# A nanobody against bacterial 6-carboxy-5,6,7,8-tetrahydropterin synthase

The surface this nanobody covers on 6-carboxy-5,6,7,8-tetrahydropterin synthase is built from helices and their neighboring loops. It offers a tryptophan and several smaller nonpolar side chains, set among acidic residues and arginines. All structures and effects on binding described here are computed by a prediction model, and none is measured in a laboratory.

Target sequence: MYTLIVKTTFEASHSIPGHEGKCARLHGHTYRVEAEFSGDELDRIGMLRDFSELRRALEEIVPDHTHLNDVLDVPTTAEHVARWIFDELAARELPVTAVAVWETDRYGCRYSRSTNPLPQGGA

Starting nanobody: QVQLQESGGGLVQAGGSLRLSCAASGSISGFNIMTWYRQAPGKQREWVATMNSKGFTNYASSVEGRFTLSRDNAKNTVYLQMNSLKPEDTAVYYCNLYEDGEHYWGQGTQVTVSS

Predicted structure:
């Protein structure tokens, strides 16, 4: 099985109402994002998918320059942001298998799905 | 079991407009992602646009500025307003609902743009 790794960053603000610390107030991060795309079959030129396609899709999906509380239907924790990005990629039928989101250089969350993504391919 | 029904396709002259609808029925959670795809004969299916349940949208560069998504969550219906249509927009348009790891597909609606 091959796994492609694509990285990007985005800037966003959020708050986590009900948190017992600073996260309850409005604040922002430069989020780092790492998406993994996996599969067993390569195309005729030996690629699982074109890196430019995957990077463009990831860059279009990340909620850059947004307030995450307006984007997500759930508390805007790193866990939920990672899953949200995963689900947006999966909805495009990309073979995403994991998304990691880092709020800082030290703290991140990796969401992965236990089932294979839906296969989509050209002939 | 979720079912999707597309409607609103047809024949239109270049520069014209169409509005597609995708109505979802069955047991649907409040969080889902609805996506339009299109497929021209002999080509791979192409992503067009995506909207989540909060209305956050993304568009393919080929349609951005011409196509607009909107959503009625009470009806579980997504609309695709297609303006300034070009012959290269000719395709079968498919609606997809993604919910909790599952994809549901409609049967498609034909859009034909004549020059």
């Amino acid at each position: 099985m091959y796994t492609l790794i694509v990285k990007t960053t985005f800037e966003a603000s959020h708050s986590i109402p009900g948190h017992e610390g600073k996260c309850a107030r409005l604040h922002g991060h430069t989020y780092r994002v790492e998406a993994e795309f996996s599969g067993d079959e390569l195309d005729r030129i030996g690629m699982l998918r074109d890196f430019s396609e995957l990077r463009r899709a990831l860059e279009e999906i990340v909620p850059d320059h947004t307030h995450l509380n307006d984007v997500l239907d759930v508390p805007t924790t790193a866990e939920h942001v990672a899953r949200w990005i995963f689900d947006e990629l999966a909805a495009r039928e990309l073979p995403v298998t994991a998304v990691a989101v880092w709020e800082t250089d030290r703290y991140g969350c990796r969401y992965s799905r236990s089932t294979n993504p839906l296969p989509q391919g050209g002939a | 079991q979720v079912q999707l029904q597309e409607s609103g396709g047809g024949l239109v002259q270049a520069g014209g407009s169409l509005r597609l609808s995708c109505a979802a029925s069955g047991s649907i959670s409040g969080f889902n992602i609805m996506t339009w795809y299109r497929q021209a004969p002999g080509k791979q299916r192409e992503w067009v646009a995506t909207m989540n349940s909060k209305g956050f949208t993304n568009y393919a560069s080929s349609v951005e500025g011409r196509f607009t998504l909107s959503r009625d969550n009470a009806k579980n219906t997504v609309y695709l307003q297609m303006n300034s249509l070009k012959p290269e927009d000719t395709a079968v348009y498919y609606c997809n609902l993604y919910e909790d790891g599952e994809h549901y597909w409609g049967q498609g609606t034909q859009v034909t743009v004549s020059s």

Residues are numbered sequentially along each chain, without an antibody numbering scheme. In the starting model, the binder's CDR1 loop lies against the helix bearing target Trp84, Asp87 and Glu88. CDR2 follows the target from Asn69 to Asp73, while CDR3 reaches target Arg83, Ala90 and Ala91. Each candidate is made from the current lead, initially the starting nanobody, and compared with it.

## CDR2 and CDR3 on either side of the helix

What happens when the binder takes N52T and D100K together?

The pair is predicted to be very damaging. In the current lead, Asn52 hydrogen-bonds to the backbone of target Val71, and Asp100 forms a salt bridge with target Arg83. Threonine may be too short to reach that backbone, and lysine would put like charges together. However, the candidate has no reliable placement on the target, and neither substitution can be blamed alone.

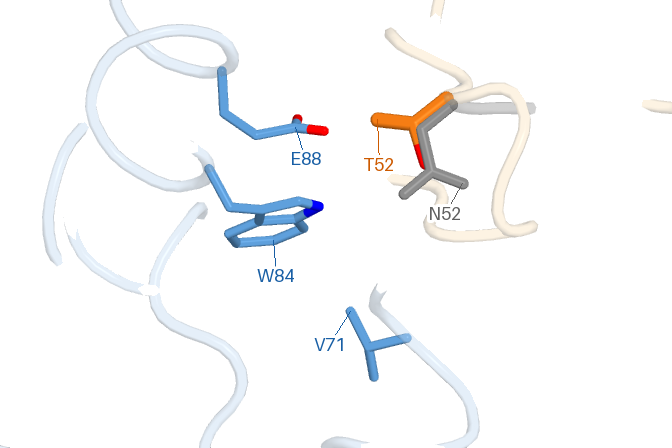
N52T overlaid on the earlier pose, with the old side chain in gray, the new one in orange, and target Val71, Trp84 and Glu88 in blue. The close-ups each come from a single predicted structure, whose polar contacts are dashed; some don't hold up in repeat predictions, and the text doesn't count them.

How does N52K fare on its own?

By the model, this candidate is far less likely to bind. A compact amide that bonds to the target Val71 backbone gives way to a long, charged chain, and no convincing complex emerges. The position may depend on asparagine's particular reach and bonding geometry.

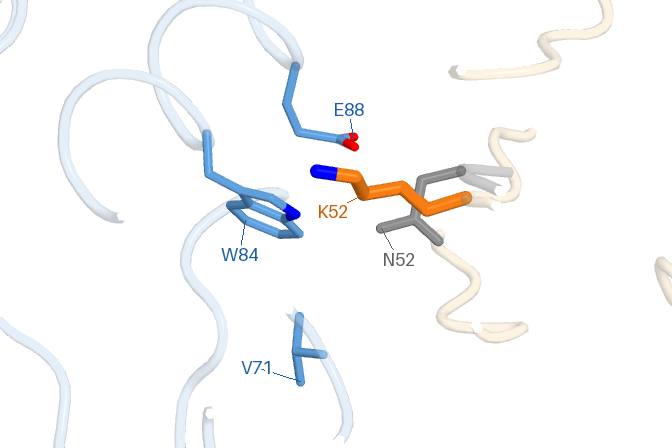
N52K beside target Val71, Trp84 and Glu88.

What follows from combining S53L with Y98K?

Severe damage is predicted. Binder Ser53 hydrogen-bonds to target Asp73, which a leucine side chain cannot do. Binder Tyr98 bonds to target Asp87 and Arg113 and rests against Asp87, Ala90 and Ala91. The new contacts are too uncertain to read, so each substitution's share is unknown.

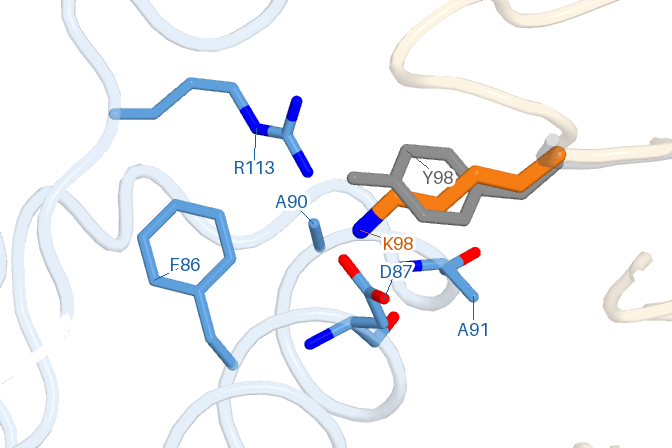
Y98K overlaid on the earlier pose, near target Asp87, Ala90, Ala91 and Arg113.

What does a nonpolar side chain do in N52I?

It is predicted to be highly damaging. Isoleucine's side chain cannot hydrogen-bond to target Val71, and the model fails to place the binder with confidence. Since charged and nonpolar replacements both fare badly, the small polar amide seems to matter.

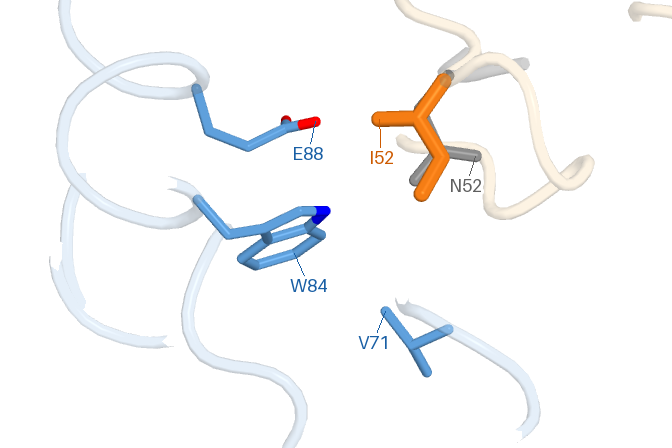
N52I with target Val71, Trp84 and Glu88.

What is the effect of removing one hydroxyl group through Y98F?

The model makes this candidate less likely to bind. Phenylalanine keeps the ring but lacks the group that bonds to target Asp87 and Arg113. A bulky ring without that polar tip may suit the site poorly, though no dependable structure confirms it.

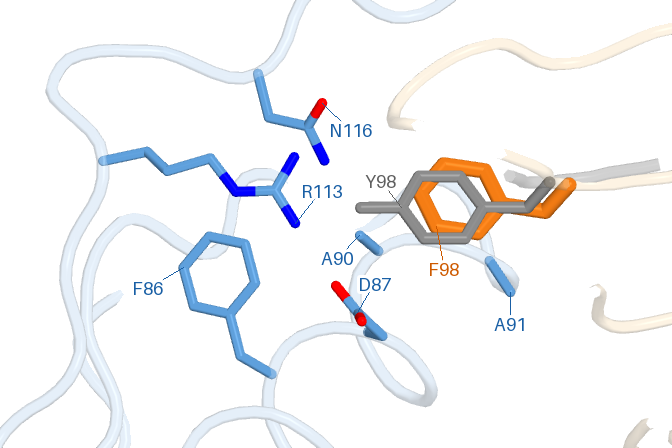
Y98F among target Phe86, Asp87, Ala90, Ala91 and Arg113.

How do N58F and G101N perform as a pair?

They are predicted to be strongly damaging. Binder Asn58 only grazes target Glu60, Ile61, Glu88 and Arg92, and binder Gly101 just brushes target Arg113. A nonpolar ring may be unwelcome among those charges, and replacing glycine may restrict CDR3. Both ideas remain open because the candidate's position is unresolved.

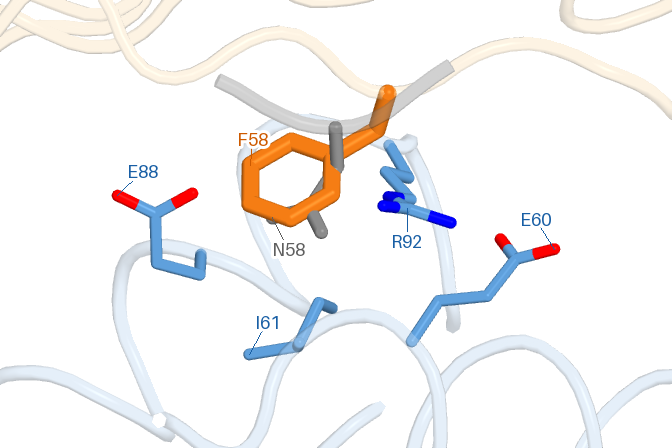
N58F facing target Glu60, Ile61, Glu88 and Arg92.

What happens when S53G removes a side chain?

This substitution is predicted to be tolerated, with no clear gain, so it is not carried forward. The hydrogen bond to target Asp73 disappears, as does the packing of binder Phe31 against target Trp84. Neither contact appears essential in this design.

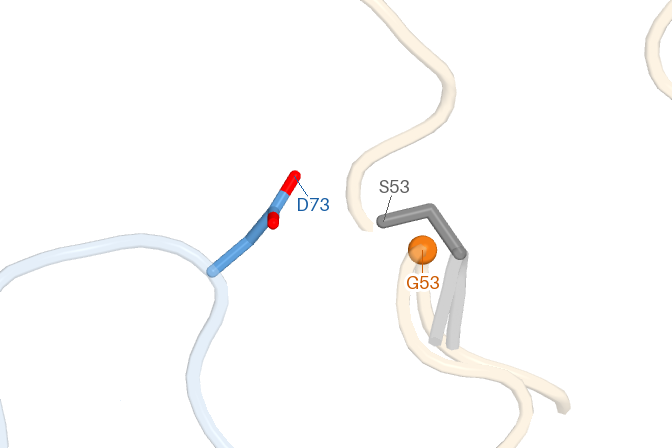
S53G next to target Asp73.

Where does N58Y alone leave the binder?

It is much less likely to bind, by the model. The light contacts of binder Asn58 give way to a complex too uncertain to interpret. Both candidates with a ring here fare badly, which suggests that this mostly charged patch has little room for bulk. The starting nanobody remains the current lead.

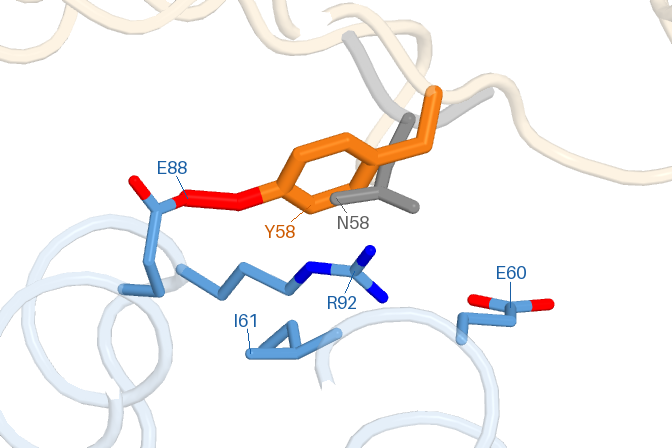
N58Y near target Glu60, Ile61, Glu88 and Arg92.

## The aromatic residues around target Trp84

What comes of the two aromatic exchanges F31W and F56Y?

Together they are predicted to be advantageous, and this candidate becomes the current lead. Where binder Phe31 leans on target Trp84, Trp31 also reaches target Val74, His80 and Arg83 and hydrogen-bonds to Asp87. Binder Tyr56 keeps the old ring's contacts with target Val71 and Trp84 but loses Pro63. Tryptophan's broader ring and NH donor plausibly explain the gain, although neither substitution is tested alone.

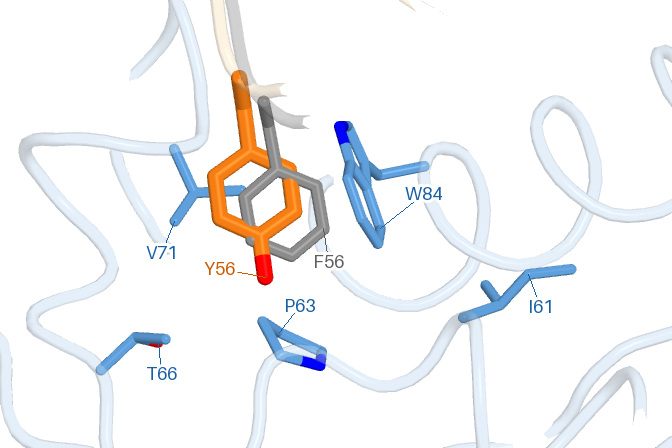
F56Y with target Pro63, Val71 and Trp84.

How does Y56H compare with the current lead?

The model finds it less likely to bind, so Tyr56 stays. Histidine still sits against target Val71 and Trp84, but binder Trp31 loses its contact with target Arg83 and its bond to Asp87. The smaller, more polar ring may alter how the neighboring loop is seated.

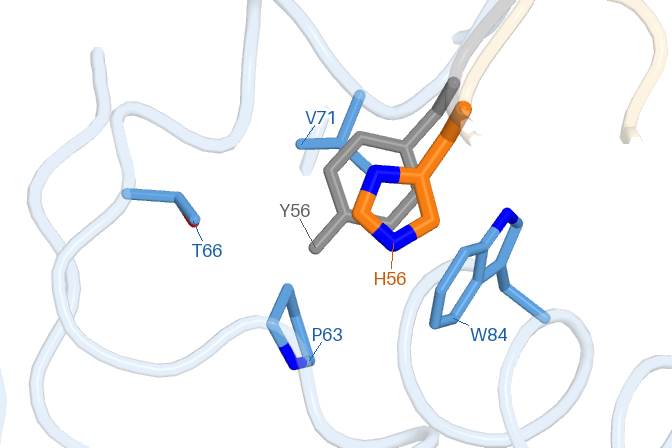
Y56H beside target Pro63, Thr66, Val71 and Trp84.

## The helix face from target Arg83 to Ala91

What happens when Y98T replaces a ring with a short side chain?

This substitution is predicted to be highly advantageous and joins F31W and F56Y in the current lead. Binder Tyr98 lies against target Asp87, Ala90 and Ala91, whereas Thr98 makes no consistent target contact.

The gains appear elsewhere: binder Thr50 and Asn58 now hydrogen-bond to target Glu88, and binder Asn52 meets target Trp84. Meanwhile, binder Ile33 and His103 leave target Ala91, and His103 loses its bond to the target Ala90 backbone. A short side chain may let the nanobody settle differently, in a way that the larger phenylalanine and lysine would not.

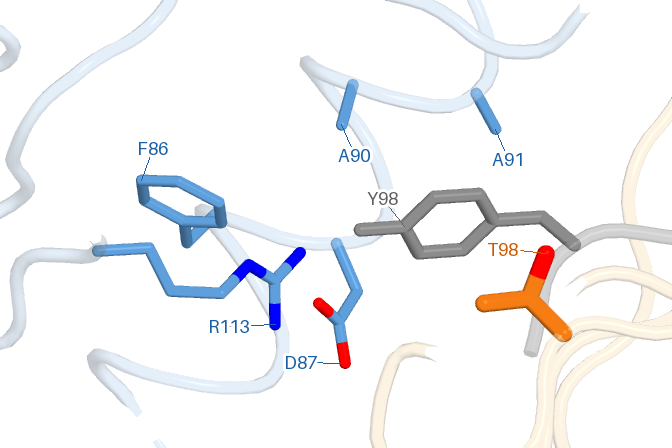
Y98T opposite target Asp87, Ala90, Ala91 and Arg113.

What does T35M do to the design?

It leaves the candidate far less likely to bind, by the model. Binder Thr35 only skims target Ala91, and with methionine there is no trustworthy bound arrangement. The longer chain may crowd the helix, since a light contact need not mean spare room.

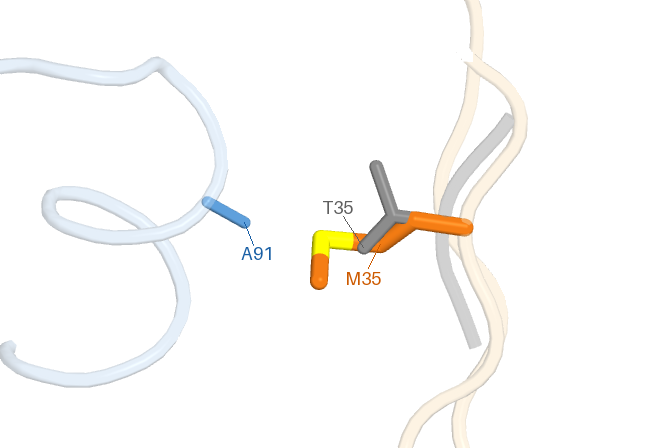
T35M overlaid on the earlier pose, near target Ala91.

How does the interface respond to I33V?

The substitution is predicted to be damaging. Binder Ile33 fits against target Asp87 and Glu88, while valine, one carbon smaller, scarcely reaches them. Even acidic residues offer carbon atoms for packing, and isoleucine's extra length seems useful here.

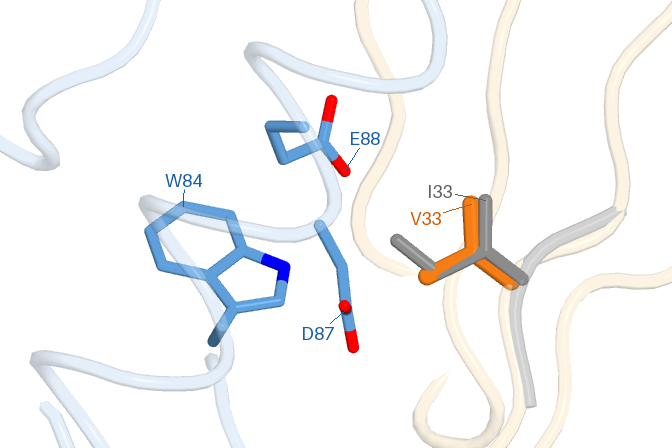
I33V with target Trp84, Asp87 and Glu88.

What results from W31Y together with N58R?

The model predicts heavy damage. Binder Tyr31 touches target Trp84 and hydrogen-bonds to it and to Glu88, but gives up target Val74, His80, Arg83 and Asp87. Binder Arg58 merely brushes target Glu60 and Ile61. The bonds from binder positions 50 and 58 to target Glu88 both vanish, as does the contact of binder Asn52 with target Trp84.

Some contacts return, including those of binder Ile33 and His103 with target Ala91, but they apparently do not compensate. The loss cannot be assigned to either substitution alone.

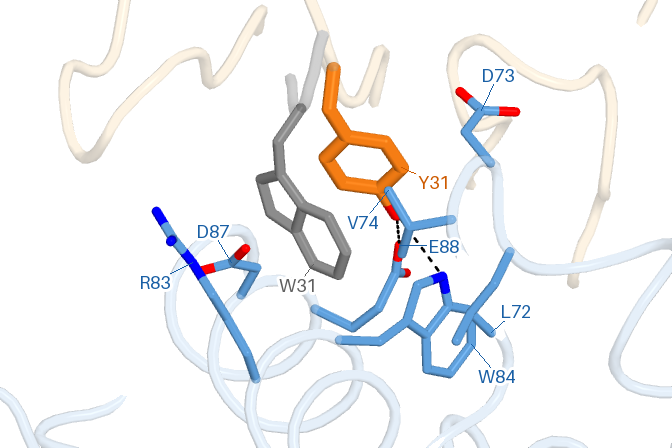
W31Y among target Val74, Arg83, Trp84, Asp87 and Glu88.

How do T50I and N58D act in combination?

This candidate is much less likely to bind, by the model. Both original binder residues hydrogen-bond to target Glu88. Isoleucine has no side-chain donor, and aspartate would face the glutamate with another negative charge. That explanation is an inference about the pair, since the model settles on no credible complex.

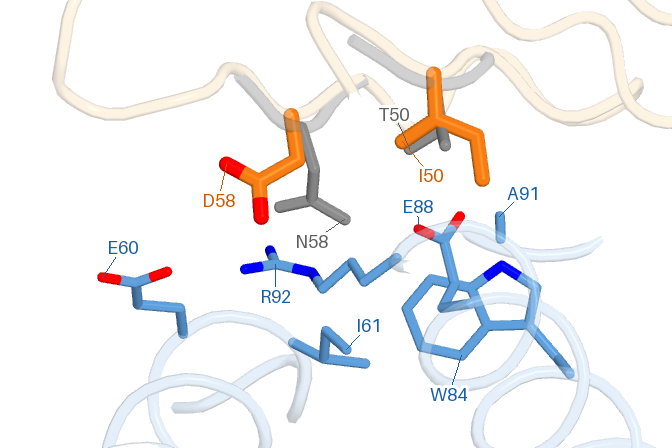
T50I and N58D overlaid on the earlier pose, near target Glu60, Trp84, Glu88 and Arg92.

What is the effect of removing a charge with D100S?

It is predicted to be tolerated, performing about as well as the current lead, which keeps Asp100. The salt bridge to target Arg83 shrinks to a glancing contact with serine. The charge pair may contribute little overall, as often happens when water competes for both partners.

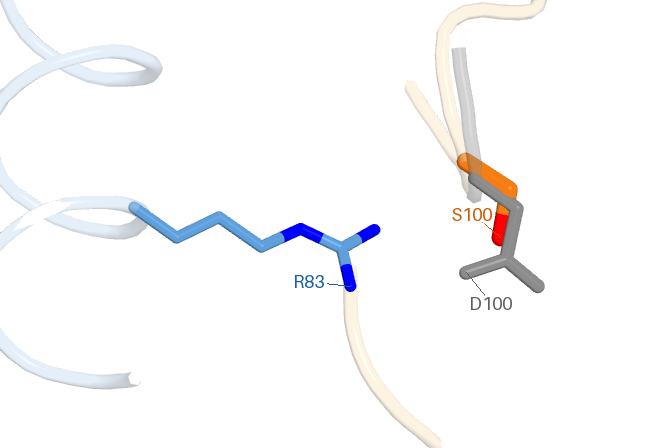
D100S beside target Arg83.

## The whole interface

The best design overall carries F31W, F56Y and Y98T. By the model, it is far more likely to bind than the starting nanobody, although confidence in its interface is only moderate.

Final nanobody: QVQLQESGGGLVQAGGSLRLSCAASGSISGWNIMTWYRQAPGKQREWVATMNSKGYTNYASSVEGRFTLSRDNAKNTVYLQMNSLKPEDTAVYYCNLTEDGEHYWGQGTQVTVSS

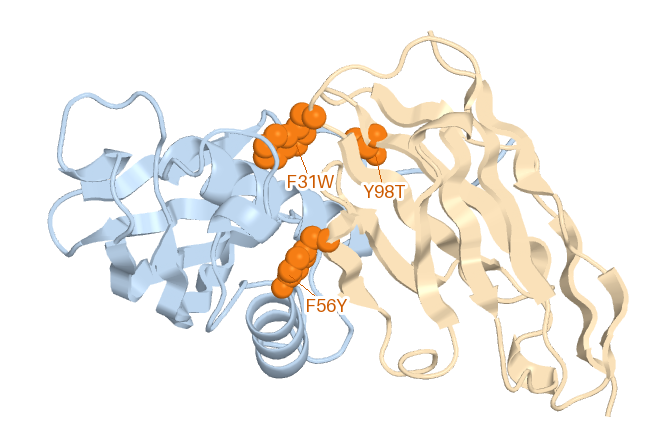
The final complex, with the target in pale blue, the binder in pale orange and the side chains changed by F31W, F56Y and Y98T as orange spheres.

The predictions favor a binder that surrounds target Trp84 with aromatic rings, here Trp31 and Tyr56, and reaches the same helix with Ile33. They also favor small, neutral hydrogen-bond donors on the binder: Asn52 for the target Val71 backbone, and Thr50 and Asn58 for target Glu88. At binder position 98, a short threonine does better than either ring tried. The binder's framework residues Tyr37, Arg45, Trp47 and Trp105 add contacts around target Ala91 to Glu93 and the target's C-terminal tail, though their importance is untested.

Binder positions 53 and 100 appear to accept smaller side chains. The predictions disfavor lysine or isoleucine at binder position 52, a ring at 58, methionine at 35, valine at 33 and histidine at 56. Charge at 58 and a nonpolar residue at 50 also look unfavorable, although that evidence comes only from paired substitutions.